Client: Which surface does this nanobody cover on its target, a phosphoglycolate phosphatase from Bacillota?

Target: MKHIIFDFDGTLADSTAVFASAWNTLAQKYKFKGIELKEIDTLKKLSISERSKLFDFPMYKLPMILPQFYKLYRQSLNDVHLFEGMKELLIEIDKRGYKILIISSNSKENILEFLKMNGIHCVADVLCSNRIFGKDKVMKKFLKEANVDSSNVVYIGDEQRDIVACKKAGIPIIWVEWGYDAKEVVQNDEPEYSVSTPQEILEII

Starting nanobody: QLQLVESGGGLVQAGGSMRLSCAASRNLVIGEMGWHRQAPGKQRELVAKIGQKKTDYADSVKGRFTISRDNTKNTVYLQMNSLKVEDTAVYYCAARPSIFSELYWGQGTQVTVSS

The predicted pose of the binder on its target:
């Protein structure tokens, strides 16, 4: 059984506006730098380290801030949309007999409600990382518990951190160009594949 | 289904150069292509491979061999310079058209390096 694992934000779901809105609400509350929409394209070209310096973000407050961020995200879930062509892709992957999973740093509740709102029924499971149990460990746990060889799995994601997590887990990645990290950020991380449209994924699998 | 056709092999003197070509019967722009070789009495070994993003070379050929790809012709090339007698082998084109597929192999082309 072949398994196709998707990241959520920046891969399946276009959550840019909702992320910016939630970030700005908390930036005002906790007195760190907000995001202007005109800055988004520039921010996509910066590493995570470069972005963190720009925002003056109080990293020690992250455990307190992150749950509030995803609560705000949930309140604006109607403004989160599938990327164009993604629903058709998921239907075709399911029709081919692949098992579809989501592994994400978002909350399981947000993702499940989003799938319901969009009439997506072909996702077999949603597994979520947190600050203690990162995506690489979630992937490794999945492989062990499901008794799945890493040669039968591919991860689809948009960020440099996804590439790093997949290398740690021994899972190949298809990096998507439409997400949160621009090509300049990931070019030296050597993802196994990259695609510029959802339909190109069907050529790889 | 996928066919790989090698060309360019033959006899060459040590220190010389040779270029191998491998044409695929269909587009493999995203897929992986490469060259393996098998010397008499030895196991088949990777020589070079080229994917969408990166190349990889065996240590024994680094600096002497260059793999390249022309996606408009569905063809991969192996430029072999500073050839040594130990490079004598049958060279096989290989391709992996999708992430879950096995390798497809060409029939091989003989490269003989004489002293």
């Amino acid at each position: 059984m072949k398994h196709i694992i998707f990241d959520f934000d920046g891969t399946l779901a276009d959550s840019t506006a909702v992320f910016a809105s939630a970030w700005n609400t908390l930036a005002q509350k906790y007195k760190f730098k907000g995001i202007e929409l005109k800055e988004i394209d520039t921010l996509k070209k910066l590493s995570i380290s470069e972005r963190s310096k720009l925002f003056d973000f109080p990293m020690y407050k992250l455990p307190m801030i992150l749950p509030q961020f995803y609560k705000l995200y949930r309140q604006s879930l109607n403004d989160v949309h599938l990327f164009e062509g993604m629903k058709e892709l998921l239907i075709e992957i399911d029709k081919r007999g692949y098992k579809i999973l989501i592994i994400s740093s978002n909350s399981k509740e947000n993702i499940l409600e989003f799938l319901k709102m969009n009439g997506i029924h072909c996702v077999a499971d949603v597994l979520c990382s947190n600050r203690i149990f990162g995506k690489d460990k979630v992937m490794k746990k999945f492989l062990k518990e499901a008794n799945v060889d890493s040669s039968n799995v591919v991860y689809i994601g948009d960020e440099q951190r996804d590439i790093v997590a997949c290398k740690k887990a021994g899972i190949p990645i298809i990096w998507v160009e439409w997400g949160y990290d621009a090509k300049e950020v990931v070019q030296n991380d050597e993802p196994e594949y990259s695609v510029s449209t959802p339909q190109e994924i069907l050529e790889i699998i | 289904q996928l066919q790989l056709v090698e060309s360019g092999g033959g006899l060459v003197q040590a220190g010389g150069s040779m270029r191998l070509s491998c044409a695929a019967s269909r587009n493999l722009v995203i897929g992986e292509m490469g060259w393996h070789r098998q010397a008499p009495g030895k196991q088949r070994e990777l020589v070079a491979k080229i994917g969408q993003k990166k190349t990889d070379y065996a240590d024994s050929v680094k600096g002497r061999f260059t793999i390249s790809r022309d996606n408009t012709k569905n063809t991969v090339y192996l430029q072999m310079n500073s050839l040594k007698v130990e490079d004598t082998a049958v060279y096989y084109c290989a391709a992996r058209p999708s992430i879950f597929s096995e390798l497809y192999w060409g029939q091989g082309t003989q490269v003989t390096v004489s002293s």

Consultant: It covers the C-terminal helix and neighbouring strands and loops, where nonpolar side chains lie among charged ones. All structures and binding outcomes here are computed, not measured. Nanobody numbering is sequential along the chain.

Client: Does I30F, in CDR1, disrupt the binder's association with the target?

Consultant: No, predicted association is strongly promoted, and this design becomes the incumbent. I30 rests against the target's Y193, E203 and I204. F30 gives up Y193, keeps the other two and adds V195 and E200, so the broader ring probably covers the helix flank better.

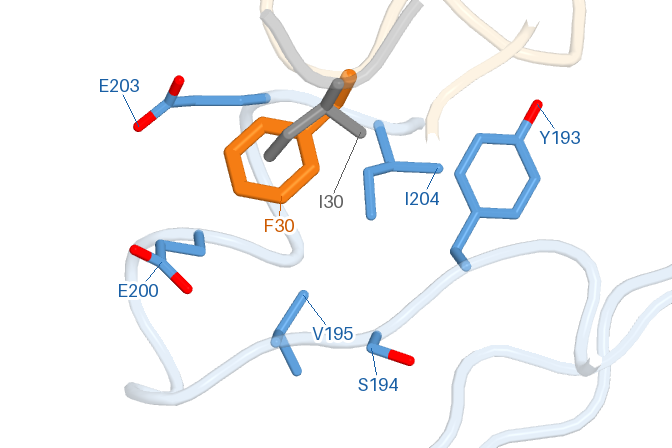
I30F, with the old side chain gray, the new one orange, and target residues including Y193, V195, E200, E203 and I204 blue. Here and below, any dashes link polar atoms that lie close in one sampled model; the text counts only contacts that most of the models share.

Client: Does I99L, in CDR3, help or hurt?

Consultant: Neither, by prediction, so I99 stays. Both isomers touch the target's V154, P172, Y193 and I204 and form a backbone-to-backbone hydrogen bond with I204. Leucine loses target I205, as does the binder's S98, at little apparent cost.

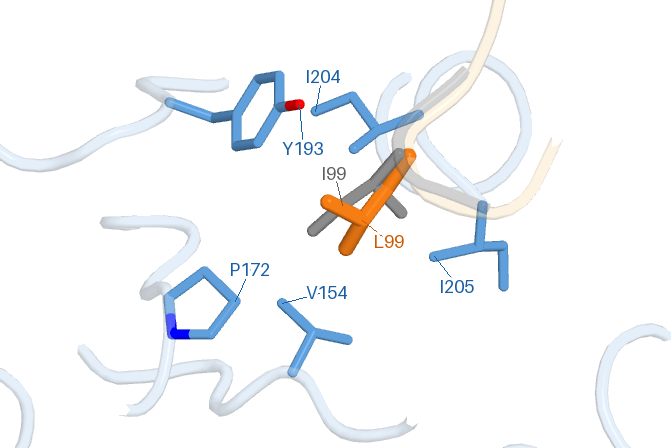
I99L among target residues V154, P172, Y193, I204 and I205.

Client: How does F100L, next along CDR3, fare against the incumbent?

Consultant: It is predicted to fare far worse. F100 nestles among the target's K2, I4, Y98, N152, V153, V154 and I205. The leucine design cannot be placed reliably, so poor filling of that pocket is only a guess.

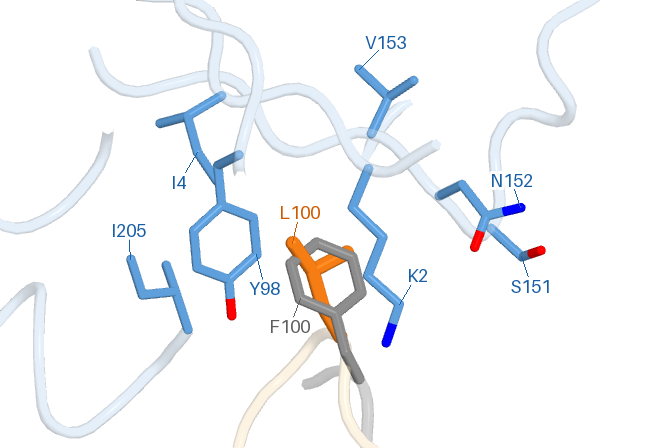
F100L with target residues including K2, I4, Y98 and V153.

Client: Describe how the CDR3 variant S98R binds compared with the incumbent.

Consultant: It is expected to bind more tightly, and R98 is carried forward. Serine touches only target I205, while arginine also reaches I204. Its longer chain seems to outweigh both the nearby positive charge of target R96 and the loss of binder F100's contact with I205.

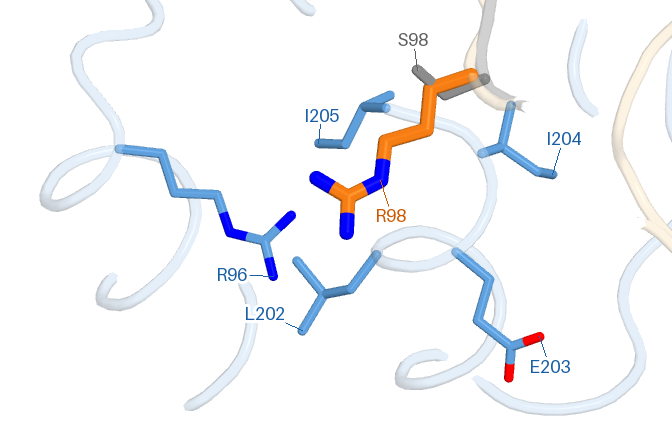
S98R beside target residues R96, L202, E203, I204 and I205.

Client: Does F100N disrupt association?

Consultant: Yes, modelled association is weakened. Asparagine trades all the ring's packing for a hydrogen bond to the backbone of target S151, apparently a poor exchange. The contacts don't explain why leucine's setback is larger.

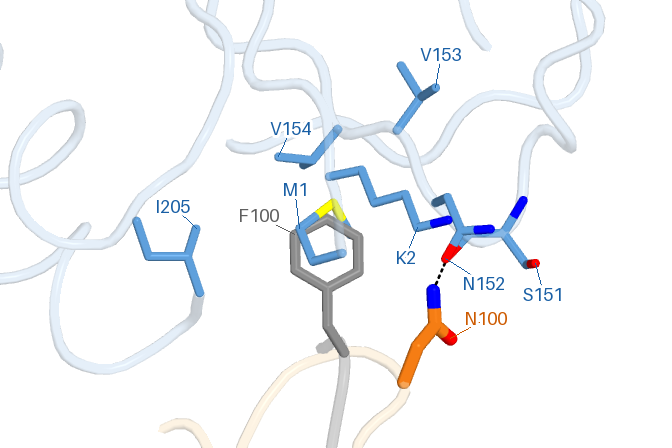
F100N with target residues including K2, S151, N152 and V154.

Client: Does F100W help or hurt?

Consultant: It helps predicted binding, and W100 joins F30 and R98 in the incumbent. Tryptophan keeps phenylalanine's contacts, recovers target I205 and hydrogen-bonds to the backbone of target S151. An indole offers a wide nonpolar face together with an NH donor, which plausibly suits this pocket.

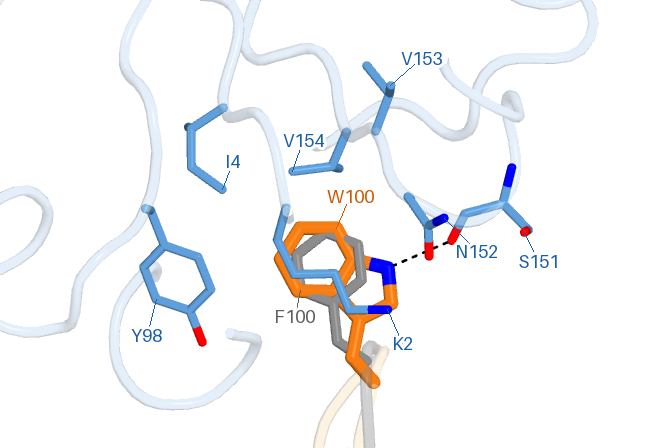
F100W among target residues including K2, I4, Y98 and S151.

Client: Briefly, how does K54R, in CDR2, fare?

Consultant: About equally in the predictions, so K54 stays. Lysine only grazes the target's E190 and E192, and arginine, though also positive, finds no lasting contact.

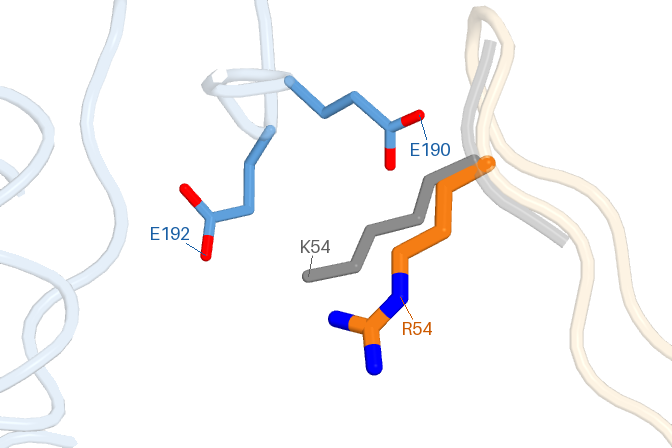
K54R with target residues E190 and E192.

Client: Describe how W100M binds relative to the incumbent.

Consultant: It is computed to bind far more weakly. Methionine loses the target's I4 and I205 and the S151 hydrogen bond, suggesting that a slim, flexible chain cannot replace the indole. Elsewhere, binder F30 and Q52 gain contacts with target Y193 but stop packing against V195 and S194, respectively.

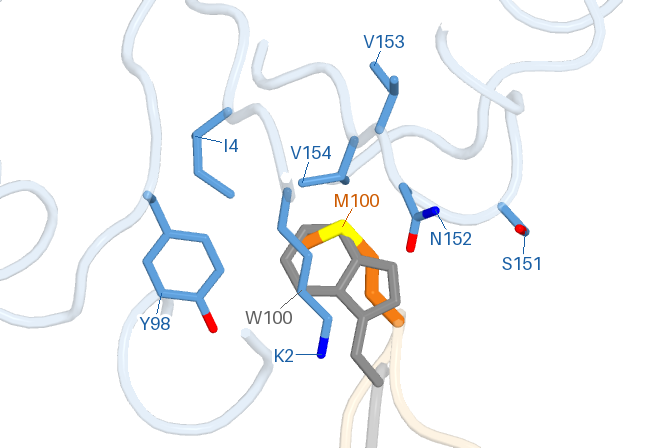
W100M among target residues including K2, I4, Y98 and S151.

Client: Does K54N disrupt association?

Consultant: No, predicted association is essentially unaffected, and the incumbent stands. Asparagine replaces lysine's glancing contacts with hydrogen bonds to the backbone of target E190 and P191. At an interface's edge, such bonds may merely replace those made with water.

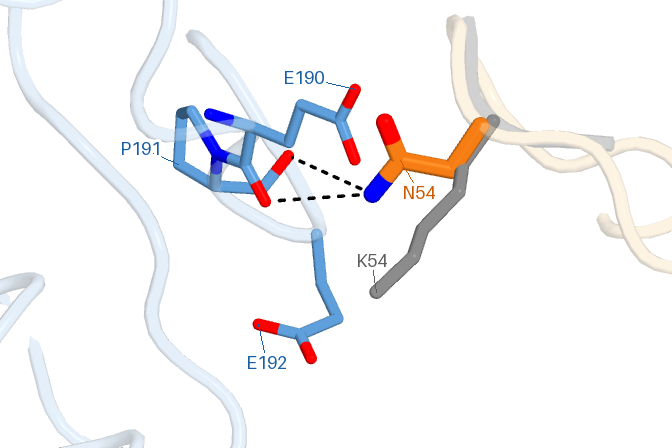
K54N with target residues E190, P191 and E192.

Client: Does W100Y help or hurt?

Consultant: It hurts predicted binding. Tyrosine retains the target's K2, Y98 and N152 but loses the nonpolar I4, V153, V154 and I205, along with the S151 bond. Perhaps its hydroxyl keeps the ring from settling as phenylalanine and tryptophan do.

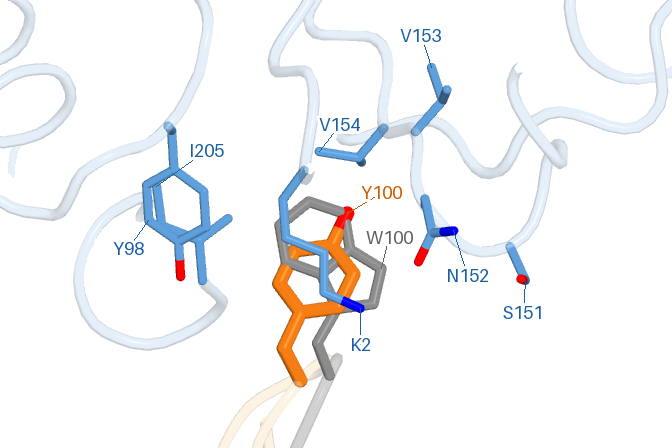
W100Y with target residues including K2, Y98, S151 and N152.

Client: How does F30E fare against the incumbent?

Consultant: Far worse, by prediction. Of the ring's target partners, only I204 remains. Glutamate removes nonpolar surface and brings negative charge toward the target's E200 and E203, which probably repel it.

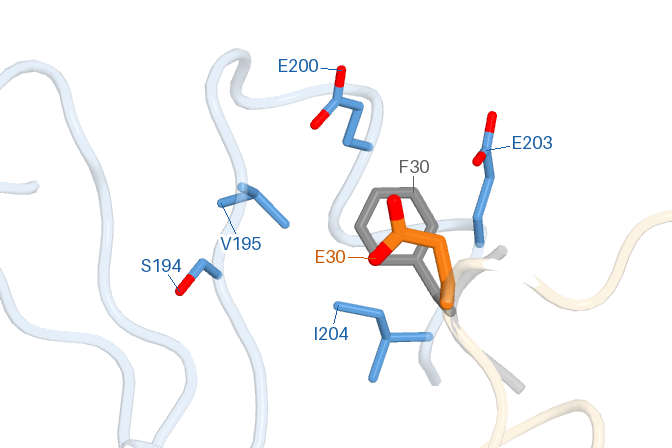
F30E beside target residues S194, V195, E200, E203 and I204.

Client: Describe how the I99W design binds.

Consultant: It is expected to bind far more weakly than the incumbent. Isoleucine fits among the target's V154, P172, Y193, I204 and I205. Tryptophan may be too bulky there, but no trustworthy bound arrangement emerges to confirm that.

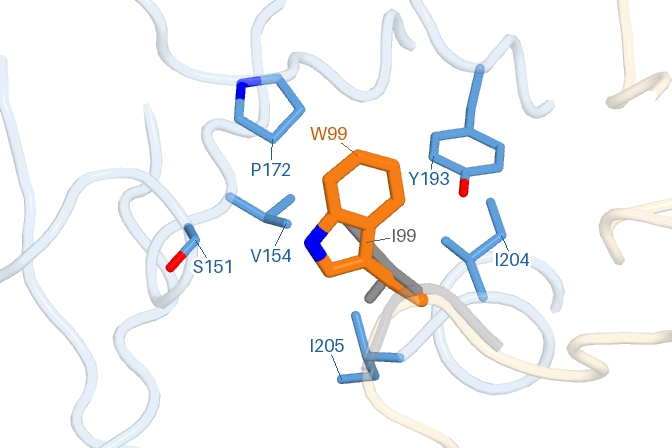
I99W with target residues including V154, P172, Y193 and I204.

Client: Does I99M disrupt association?

Consultant: No, modelled association is about the same, and I99 stays. Methionine loses target Y193 but preserves the remaining packing and the backbone bond to I204. As with leucine, a nonpolar chain of similar size seems sufficient.

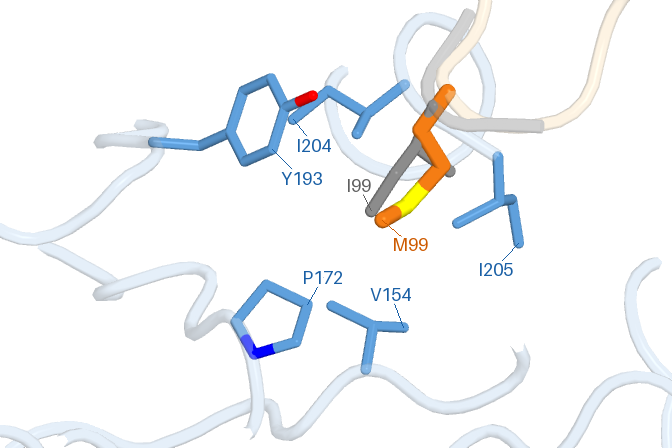
I99M among target residues V154, P172, Y193, I204 and I205.

Client: Does Q52D, in CDR2, help or hurt?

Consultant: It hurts in the predictions. Both residues hydrogen-bond to the backbone of target S194, but aspartate leans on Y193 instead of S194. Its shorter reach, or its charge near target E192, may be responsible.

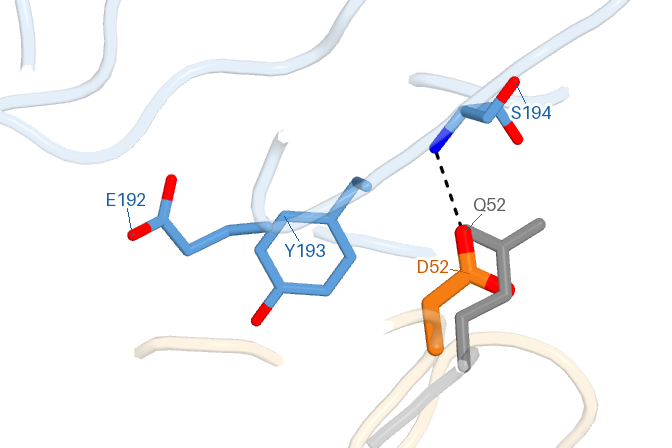
Q52D beside target residues E192, Y193 and S194.

Client: How does F30H fare?

Consultant: It is predicted to fare worse than the incumbent. Histidine keeps the target's E200, E203 and I204 and adds a hydrogen bond to E203, but loses V195. The bond apparently cannot compensate for a smaller, more polar ring.

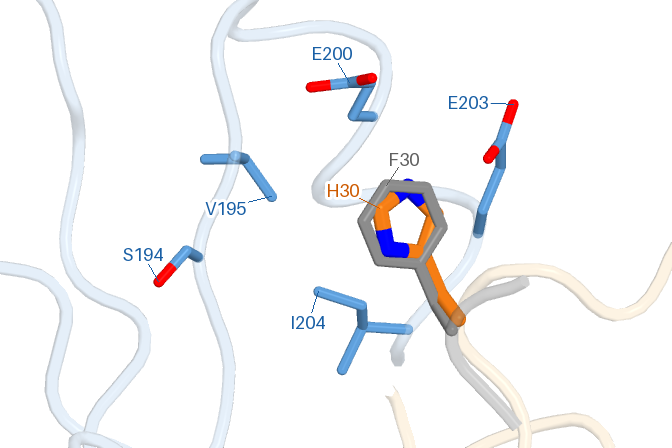
F30H beside target residues S194, V195, E200, E203 and I204.

Client: Describe how the CDR3 variant P97L binds.

Consultant: It is computed to bind much as the incumbent does, so P97 stays. Either residue only brushes target E203, leaving this substitution little to change at the interface.

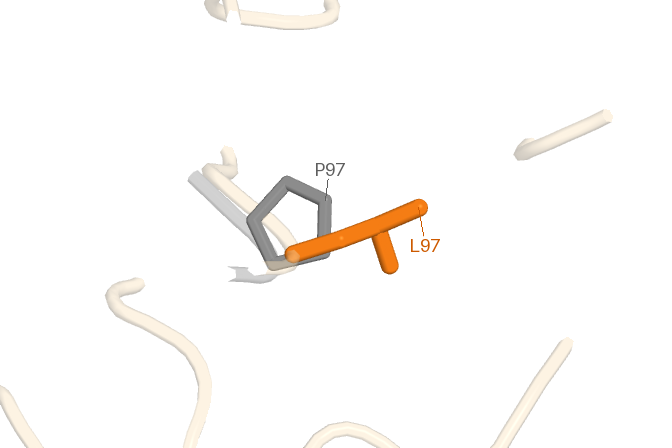
P97L, with no target residue near enough to be drawn.

Client: Which design is best overall?

Consultant: I30F/S98R/F100W, which is predicted to bind far better than the start, with moderate confidence in its modelled interface.

Its sequence: QLQLVESGGGLVQAGGSMRLSCAASRNLVFGEMGWHRQAPGKQRELVAKIGQKKTDYADSVKGRFTISRDNTKNTVYLQMNSLKVEDTAVYYCAARPRIWSELYWGQGTQVTVSS

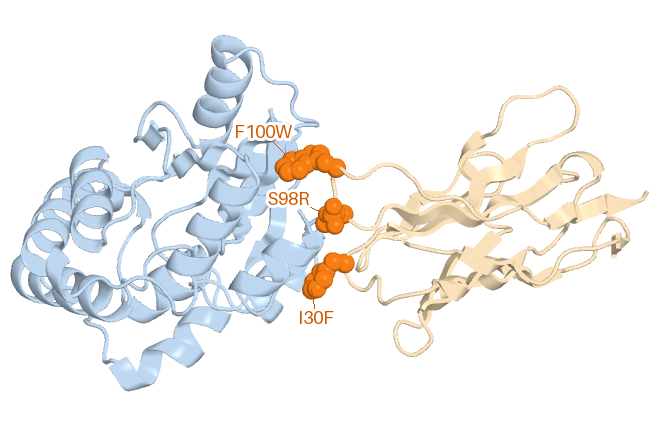
The whole complex, with the target pale blue, the binder pale orange and the I30F/S98R/F100W side chains as orange spheres.

Client: What does this target want from a binder?

Consultant: The predictions favor nonpolar packing around the target's C-terminus, carried by binder positions 30, 99 and 100. They prefer phenylalanine at 30, spanning target V195 and the helix, and a medium-sized nonpolar residue at 99, with its backbone bonded to target I204. At 100 they prefer tryptophan, which both fills the pocket and bonds to target S151. Binder R98 and Q52 lend support, while the substitutions tried at 54 and 97 make little difference.

They disfavor acidic residues at 30 and 52, histidine at 30, tryptophan at 99, and leucine, methionine, asparagine or tyrosine at 100. On this surface, a new hydrogen bond is not expected to repay the packing given up to make it.